The target is a DUF7739 domain-containing protein from Streptomyces.

Target sequence: MGINISHGSNPWGQERLSYTSHANLGKQIAHVLTSSDWRKIQHLFTGRLPDDLLISPAQAGQIADVFAKAAQHPKMPRDWADTVRRWSAAGYRASQNGEPWSWS

Starting minibinder: MSPEIVEVIDELRRRIYAYDRRVGRAVERHLRALRRSRGPAALRAFRRFDRAFDRAADEAARRNPPEPEEVRIQRIILELLELLAAA

In silico complex, binder last:
Amino acid sequence: MGINISHGSNPWGQERLSYTSHANLGKQIAHVLTSSDWRKIQHLFTGRLPDDLLISPAQAGQIADVFAKAAQHPKMPRDWADTVRRWSAAGYRASQNGEPWSWS
Amino acid sequence: MSPEIVEVIDELRRRIYAYDRRVGRAVERHLRALRRSRGPAALRAFRRFDRAFDRAADEAARRNPPEPEEVRIQRIILELLELLAAA
Repeated sequence: MGINISHGSNPWGQERLSYTSHANLGKQIAHVLTSSDWRKIQHLFTGRLPDDLLISPAQAGQIADVFAKAAQHPKMPRDWADTVRRWSAAGYRASQNGEPWSWS
Repeated sequence: MSPEIVEVIDELRRRIYAYDRRVGRAVERHLRALRRSRGPAALRAFRRFDRAFDRAADEAARRNPPEPEEVRIQRIILELLELLAAA
């Protein structure tokens, strides 16, 4: 079972990725972030998430900022940058809507 | 099953095989079963396909660093689910 990223009541999520691909993307993201920014989001990439992770709207906005930084970094591969930018947008939507952001 | 849904299933098969031939082989029977399904059985067949794809894609990512094509395939799978749920 892969990771599902959603907000609101949608059980299938708006973004999906296999666990192994998710972990590999996490390594790529870590390569383009400062240690300070990586620490803010590293818990999202520590292997499998056995229980649903619910991110508060305030935290979702903060995490979306970090994803936006990673996506625009010159060393981020272009195709992965598109994915990370969509994740940033999803986090901002969760924040704007006052909804928990689910990673399961 | 509507022609739109059949076309998406056929596109998924084509993309999955182009992405990774082992993944294609692993999900082939599930895609055929889904394509033949009718009514409420379609969502059950979809779930079987989705689980098989998820396992096979995870194995493929272990063999080789993943490529963004998995993300594109995953988005098409979600579009298929929306079409099946609306039918």

All structures and binding effects here are computed estimates that would need confirming by experiment.

The first candidate puts glutamine in place of Ala61 on the binder's helix 3, and predicted binding drops sharply from the starting design, our initial baseline. The alanine rests against target Thr20, while the variant has no reliable modelled pose. A long polar side chain may simply not fit where a methyl group sat.

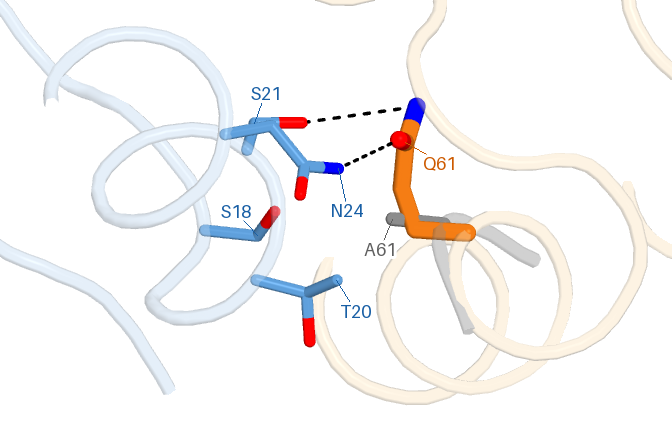
Glutamine in place of binder Ala61 near target Ser18, Thr20, Ser21 and Asn24, with the old side chain gray, the new one orange and target residues blue. The close-ups each come from a single predicted structure, whose polar contacts are dashed; the text goes by what most predictions agree on, which may be fewer bonds.

With proline in place of Val71 on helix 4, the binder is a stronger predicted hit than the baseline. Valine touches target Trp80, and proline keeps that contact while adding target Leu17, so its compact ring probably suits this nonpolar patch. Binder Asp58 and Glu70 also settle against target Ser18, although binder Asp54 loses a hydrogen bond to the backbone of target Gly2, and binder Arg75 loses its salt bridge to target Glu15. This candidate becomes the baseline.

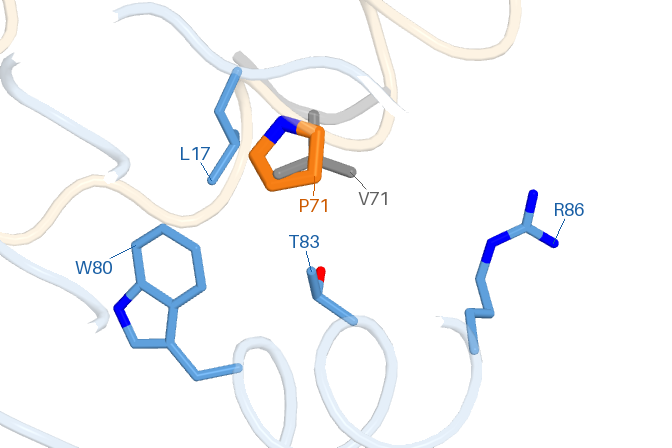
Proline in place of binder Val71, with target Leu17, Trp80, Thr83 and Arg86.

Expected affinity with glutamate in place of Asp50, on helix 3, is badly compromised. The aspartate forms a salt bridge with target Arg16, and the variant cannot be placed on the target with any certainty. Since the charge is unchanged, the extra methylene is the likely problem. Asp50 stays.

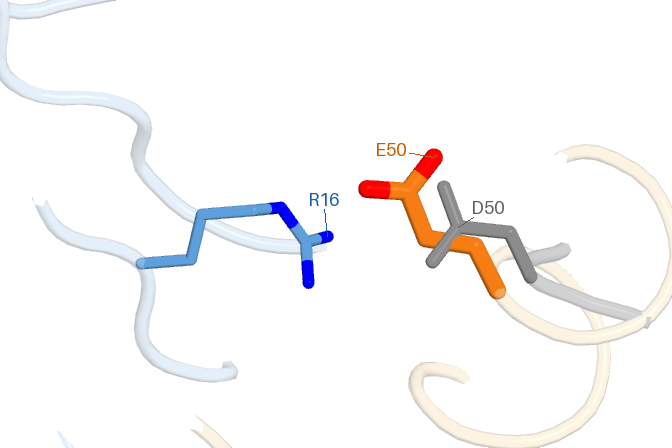
Glutamate in place of binder Asp50, with target Arg16.

Arginine in place of Asp58, also on helix 3, shifts modelled binding far below the baseline. The aspartate lies against target Ser18 and hydrogen-bonds to both the backbone and side chain of target Thr20. No dependable complex emerges with arginine, presumably because a long, positive donor cannot stand in for a short, negative acceptor.

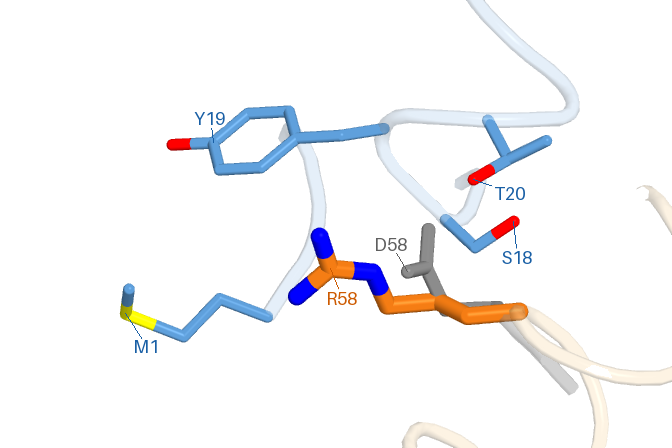
Arginine in place of binder Asp58, with target Met1, Ser18, Tyr19 and Thr20.

A binder with histidine in place of Glu70, on helix 4, is a much weaker predicted hit. The glutamate hydrogen-bonds to the backbone of target Ser18 and the hydroxyls of target Ser18 and Ser21. Histidine leaves the binding mode unresolved, which suggests that its ring cannot serve those partners as a carboxylate does.

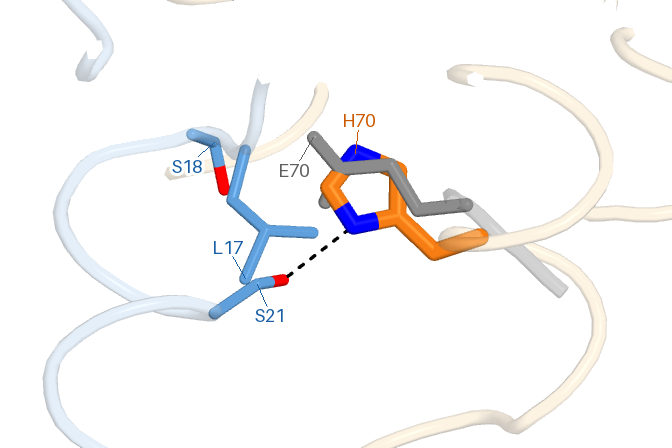
Histidine in place of binder Glu70, with target Leu17, Ser18 and Ser21.

Computed affinity with phenylalanine in place of Glu70 is severely reduced, again without a trustworthy pose. A phenyl ring cannot replace the hydrogen bonds to the target's serines, so both swaps here point to the same polar requirement. The baseline keeps its glutamate.

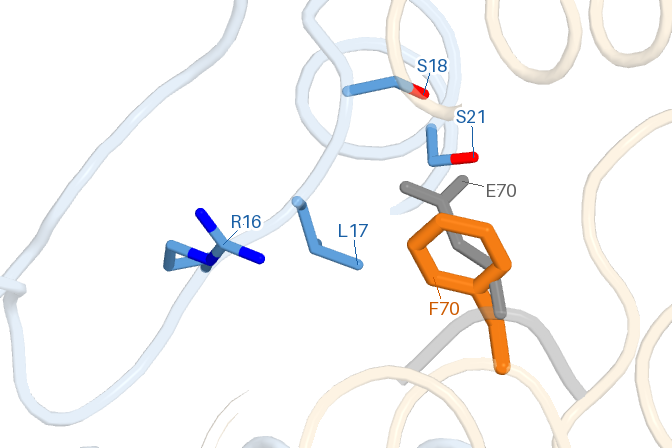
Phenylalanine in place of binder Glu70, laid onto the earlier design's pose, with target Arg16, Leu17, Ser18 and Ser21.

Glycine in place of Arg75 together with phenylalanine in place of Leu81, both on helix 4, shifts predicted binding unfavorably. Arg75 leans on target Arg86 despite their like charges, whereas glycine makes no lasting contact. Phenylalanine meets target Trp12 as leucine did, and binder Phe46 and Asp50 now touch that ring too. Meanwhile, binder Asp58 comes off target Ser18, and binder Gln74 loses its hydrogen bond to target Arg16. Glycine may loosen the helix, but neither swap is tested alone, and both are dropped.

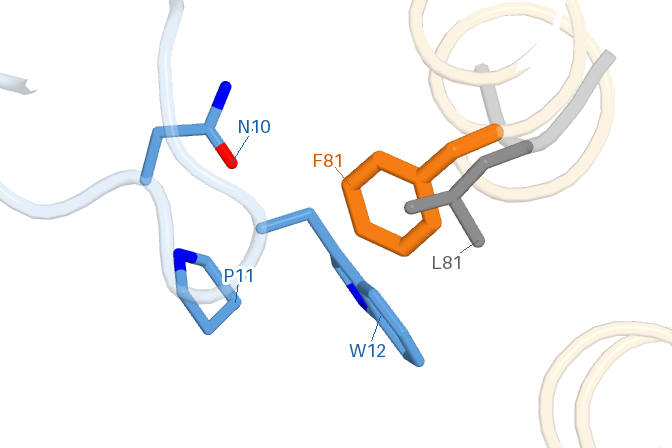
Phenylalanine in place of binder Leu81, with target Asn10, Pro11 and Trp12.

With phenylalanine in place of Pro66, in the loop between helices 3 and 4, the binder is a stronger modelled hit. Proline sits against target Trp80, which phenylalanine only grazes, and binder Asp54 and Asp58 lose their packing against target Met1 and Ser18, respectively. The contacts don't explain the gain. Phe66 joins Pro71 in the baseline.

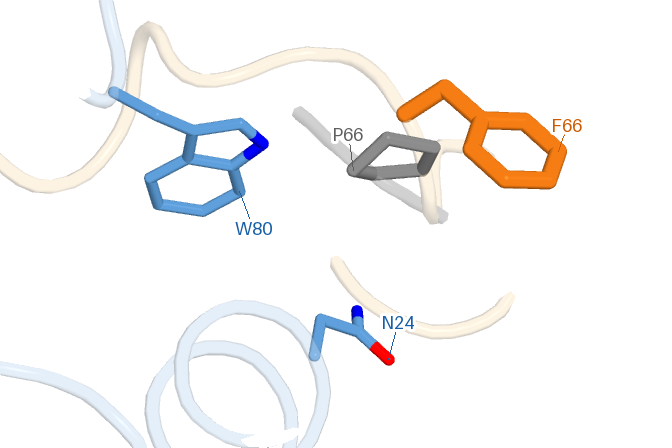
Phenylalanine in place of binder Pro66, with target Asn24 and Trp80.

Predicted affinity for histidine in place of Glu70, now on this updated baseline, is heavily compromised. Here the glutamate lies against target Leu17 and Ser18 while keeping its hydrogen bonds to target Ser18 and Ser21. Histidine again gives no credible complex, so the altered loop apparently does not relax the requirement.

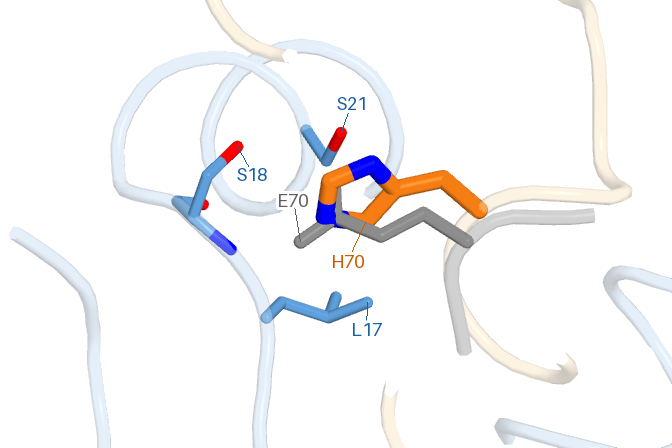
Histidine in place of binder Glu70, beside target Leu17, Ser18 and Ser21.

Asparagine in place of Gln74, on helix 4, moves computed binding steeply downward. Glutamine both touches and hydrogen-bonds to target Arg16. Asparagine does the same and even adds a bond to that residue's backbone. However, binder Pro68, Glu70 and Pro71 lose packing against target Trp80, Ser18 and Thr83, respectively. One reading is that the shorter amide reaches its partner only by pulling the neighboring interface out of register. Gln74 stays.

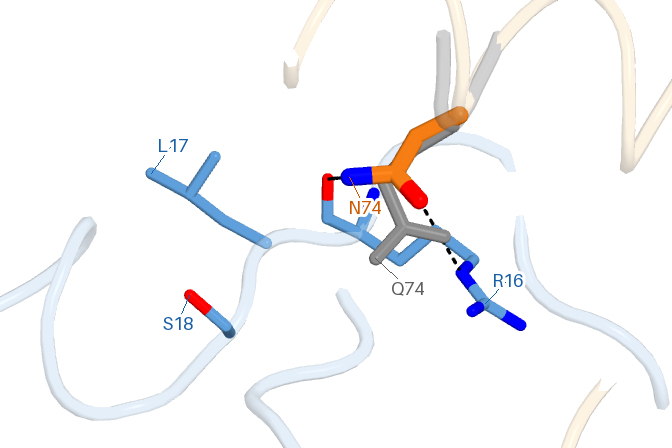
Asparagine in place of binder Gln74, with target Arg16, Leu17 and Ser18.

The candidate with arginine in place of Asp58, this time alongside Phe66, is a far weaker predicted hit than the baseline. The aspartate nestles against target Thr20 and bonds to its backbone and hydroxyl, while the variant once more lacks a convincing pose. That supports the idea that this spot needs a short acceptor.

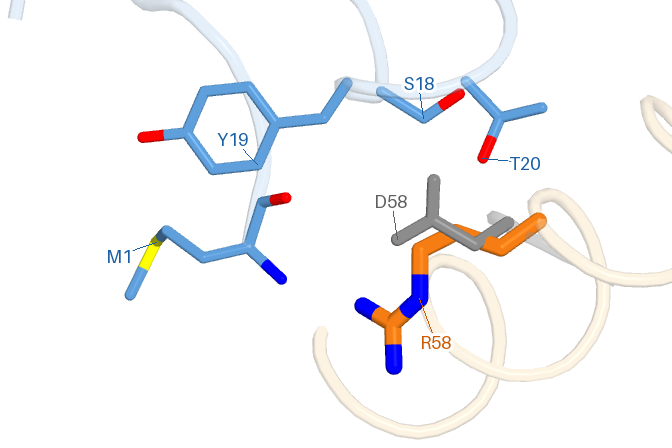
Arginine in place of binder Asp58, beside target Met1, Ser18, Tyr19 and Thr20.

Expected affinity with leucine in place of Asp54, on helix 3, is essentially unaltered. Hydrogen bonds to the backbone of target Met1 give way to nonpolar contact with the same residue, apparently an even trade. The swap is not carried forward.

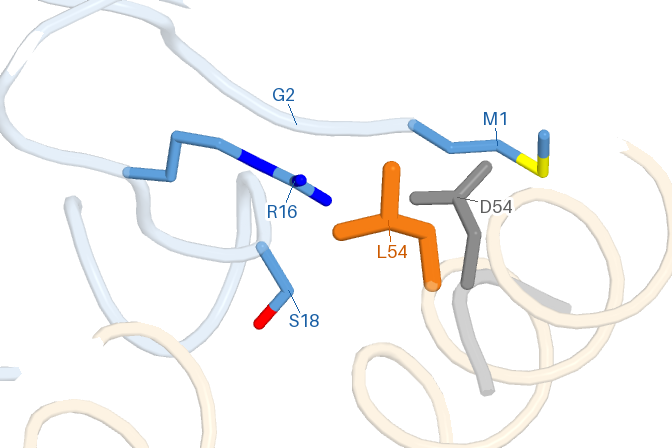
Leucine in place of binder Asp54, with target Met1, Gly2, Arg16 and Ser18.

Glutamate in place of Ala57, on helix 3, causes a large unfavorable shift in modelled binding. Alanine just brushes target Ser18, and glutamate only skims target Ser18 and Ser21. Binder Asp54 and Phe66 pick up packing with target Met1 and Gln28, but binder Ala61, Glu70 and Pro71 lose it with target Ser21, Ser18 and Thr83, respectively. The larger, charged side chain may disturb the fit around the serines without earning a bond of its own.

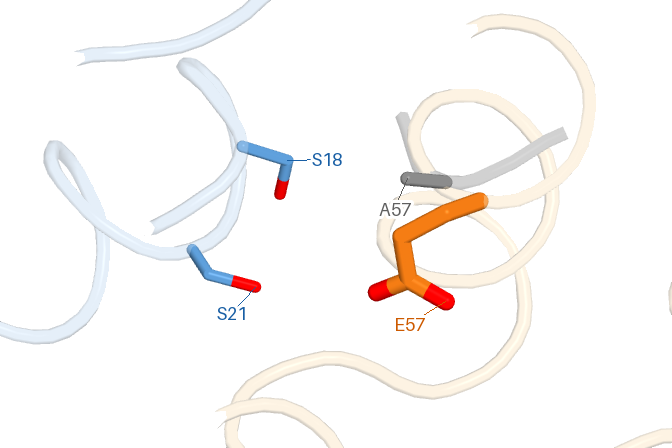
Glutamate in place of binder Ala57, with target Ser18 and Ser21.

With glutamine in place of Leu78, on helix 4, the binder is a much weaker computed hit. Leucine lies against target Arg16, whereas glutamine hydrogen-bonds to the backbone of target Gly13. Binder Asp54 trades its bond to the backbone of target Met1 for a salt bridge with target Arg16, and binder Gln74 loses its hydrogen bond to that arginine. The leucine plausibly helps hold the arginine in position, and it stays.

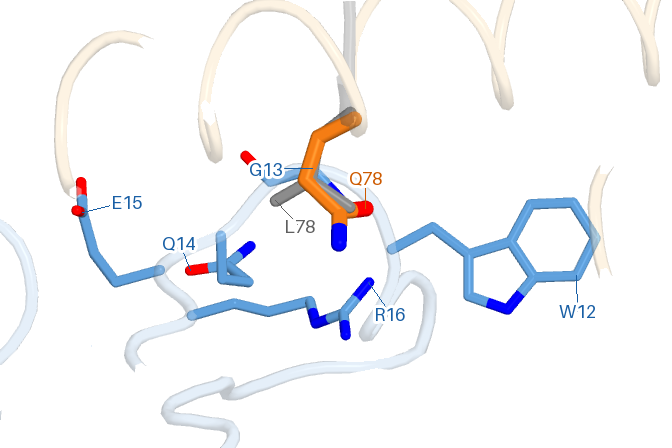
Glutamine in place of binder Leu78, with target Trp12, Gly13, Gln14, Glu15 and Arg16.

Glutamine in place of Glu67, in the binder's loop, shifts predicted binding favorably. Both versions only graze target Trp80, and glutamine also brushes target Ser21. Binder Phe66 now rests on target Pro77 and Trp80, while binder Asp54 exchanges its hydrogen bond to the backbone of target Met1 for packing. Removing the charge may let the loop settle closer, though the evidence is indirect. Gln67 enters the baseline.

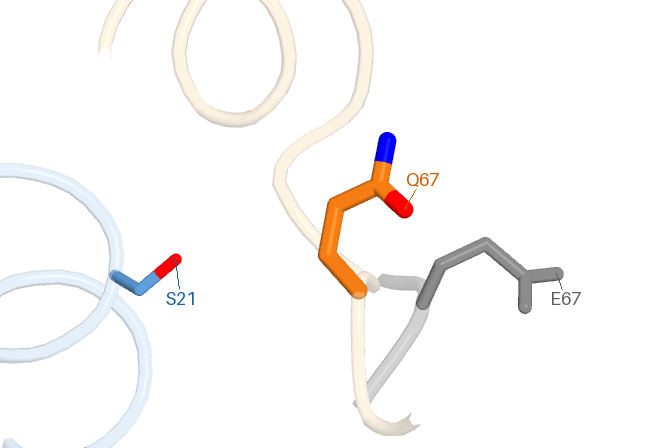
Glutamine in place of binder Glu67, with target Ser21.

Modelled affinity with isoleucine in place of Asp54 on helix 3, plus tryptophan in place of Pro68 in the loop, is improved. Asp54 touches target Met1 and bonds to the backbone of target Gly2, while isoleucine fits against both and against target Ser18. Pro68 contacts only target Asp79, but tryptophan spreads across target Leu17, Ser21, Leu25, Asp79, Trp80 and Thr83, and hydrogen-bonds to that threonine.

Binder Asp58 also regains target Ser18 and bonds to the backbone of target Tyr19. In exchange, binder Phe66 leaves target Pro77 and Trp80, and binder Pro65 loses a backbone hydrogen bond to target Asn24. The broad indole looks well matched to this partly nonpolar surface, but the swaps arrive together, so neither can take sole credit. Both are kept.

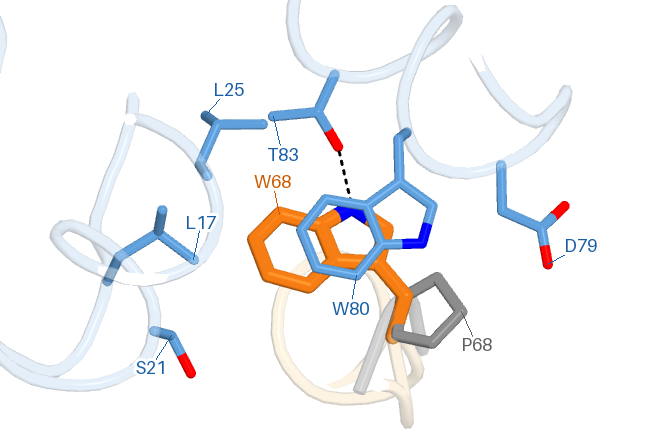
Tryptophan in place of binder Pro68, with target Leu17, Ser21, Leu25, Asp79, Trp80 and Thr83.

That candidate is the best overall. It carries Ile54, Phe66, Gln67, Trp68 and Pro71, has a confidently modelled interface, and is predicted to bind far better than the starting design.

Final sequence: MSPEIVEVIDELRRRIYAYDRRVGRAVERHLRALRRSRGPAALRAFRRFDRAFIRAADEAARRNPFQWEEPRIQRIILELLELLAAA

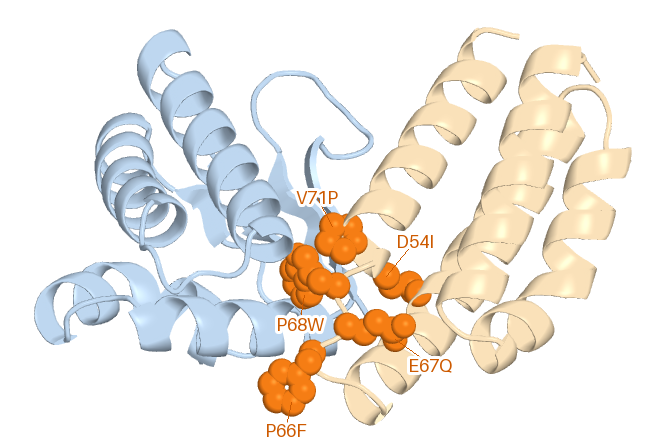
The whole final complex, with the target pale blue, the binder pale orange and the side chains that differ from the start as orange spheres.

For this target, the predictions favor a precisely sized polar core: binder Asp50 and Gln74 on target Arg16, binder Asp58 on target Tyr19 and Thr20, and binder Glu70 on target Ser18 and Ser21. Around it they favor small side chains at binder positions 57 and 61, proline at 71 against target Leu17, and leucine at 78 against target Arg16. The binder's loop offers the most room for gains, with phenylalanine at 66, neutral glutamine at 67, and tryptophan at 68 when paired with isoleucine at 54.

They argue against reversing the charge at binder position 58, putting a ring at 70, crowding 57 or 61 with long polar side chains, making 78 polar, or combining Gly75 with Phe81. Even conservative swaps deserve caution, since one methylene more at 50 or one fewer at 74 carries a large predicted cost in binding.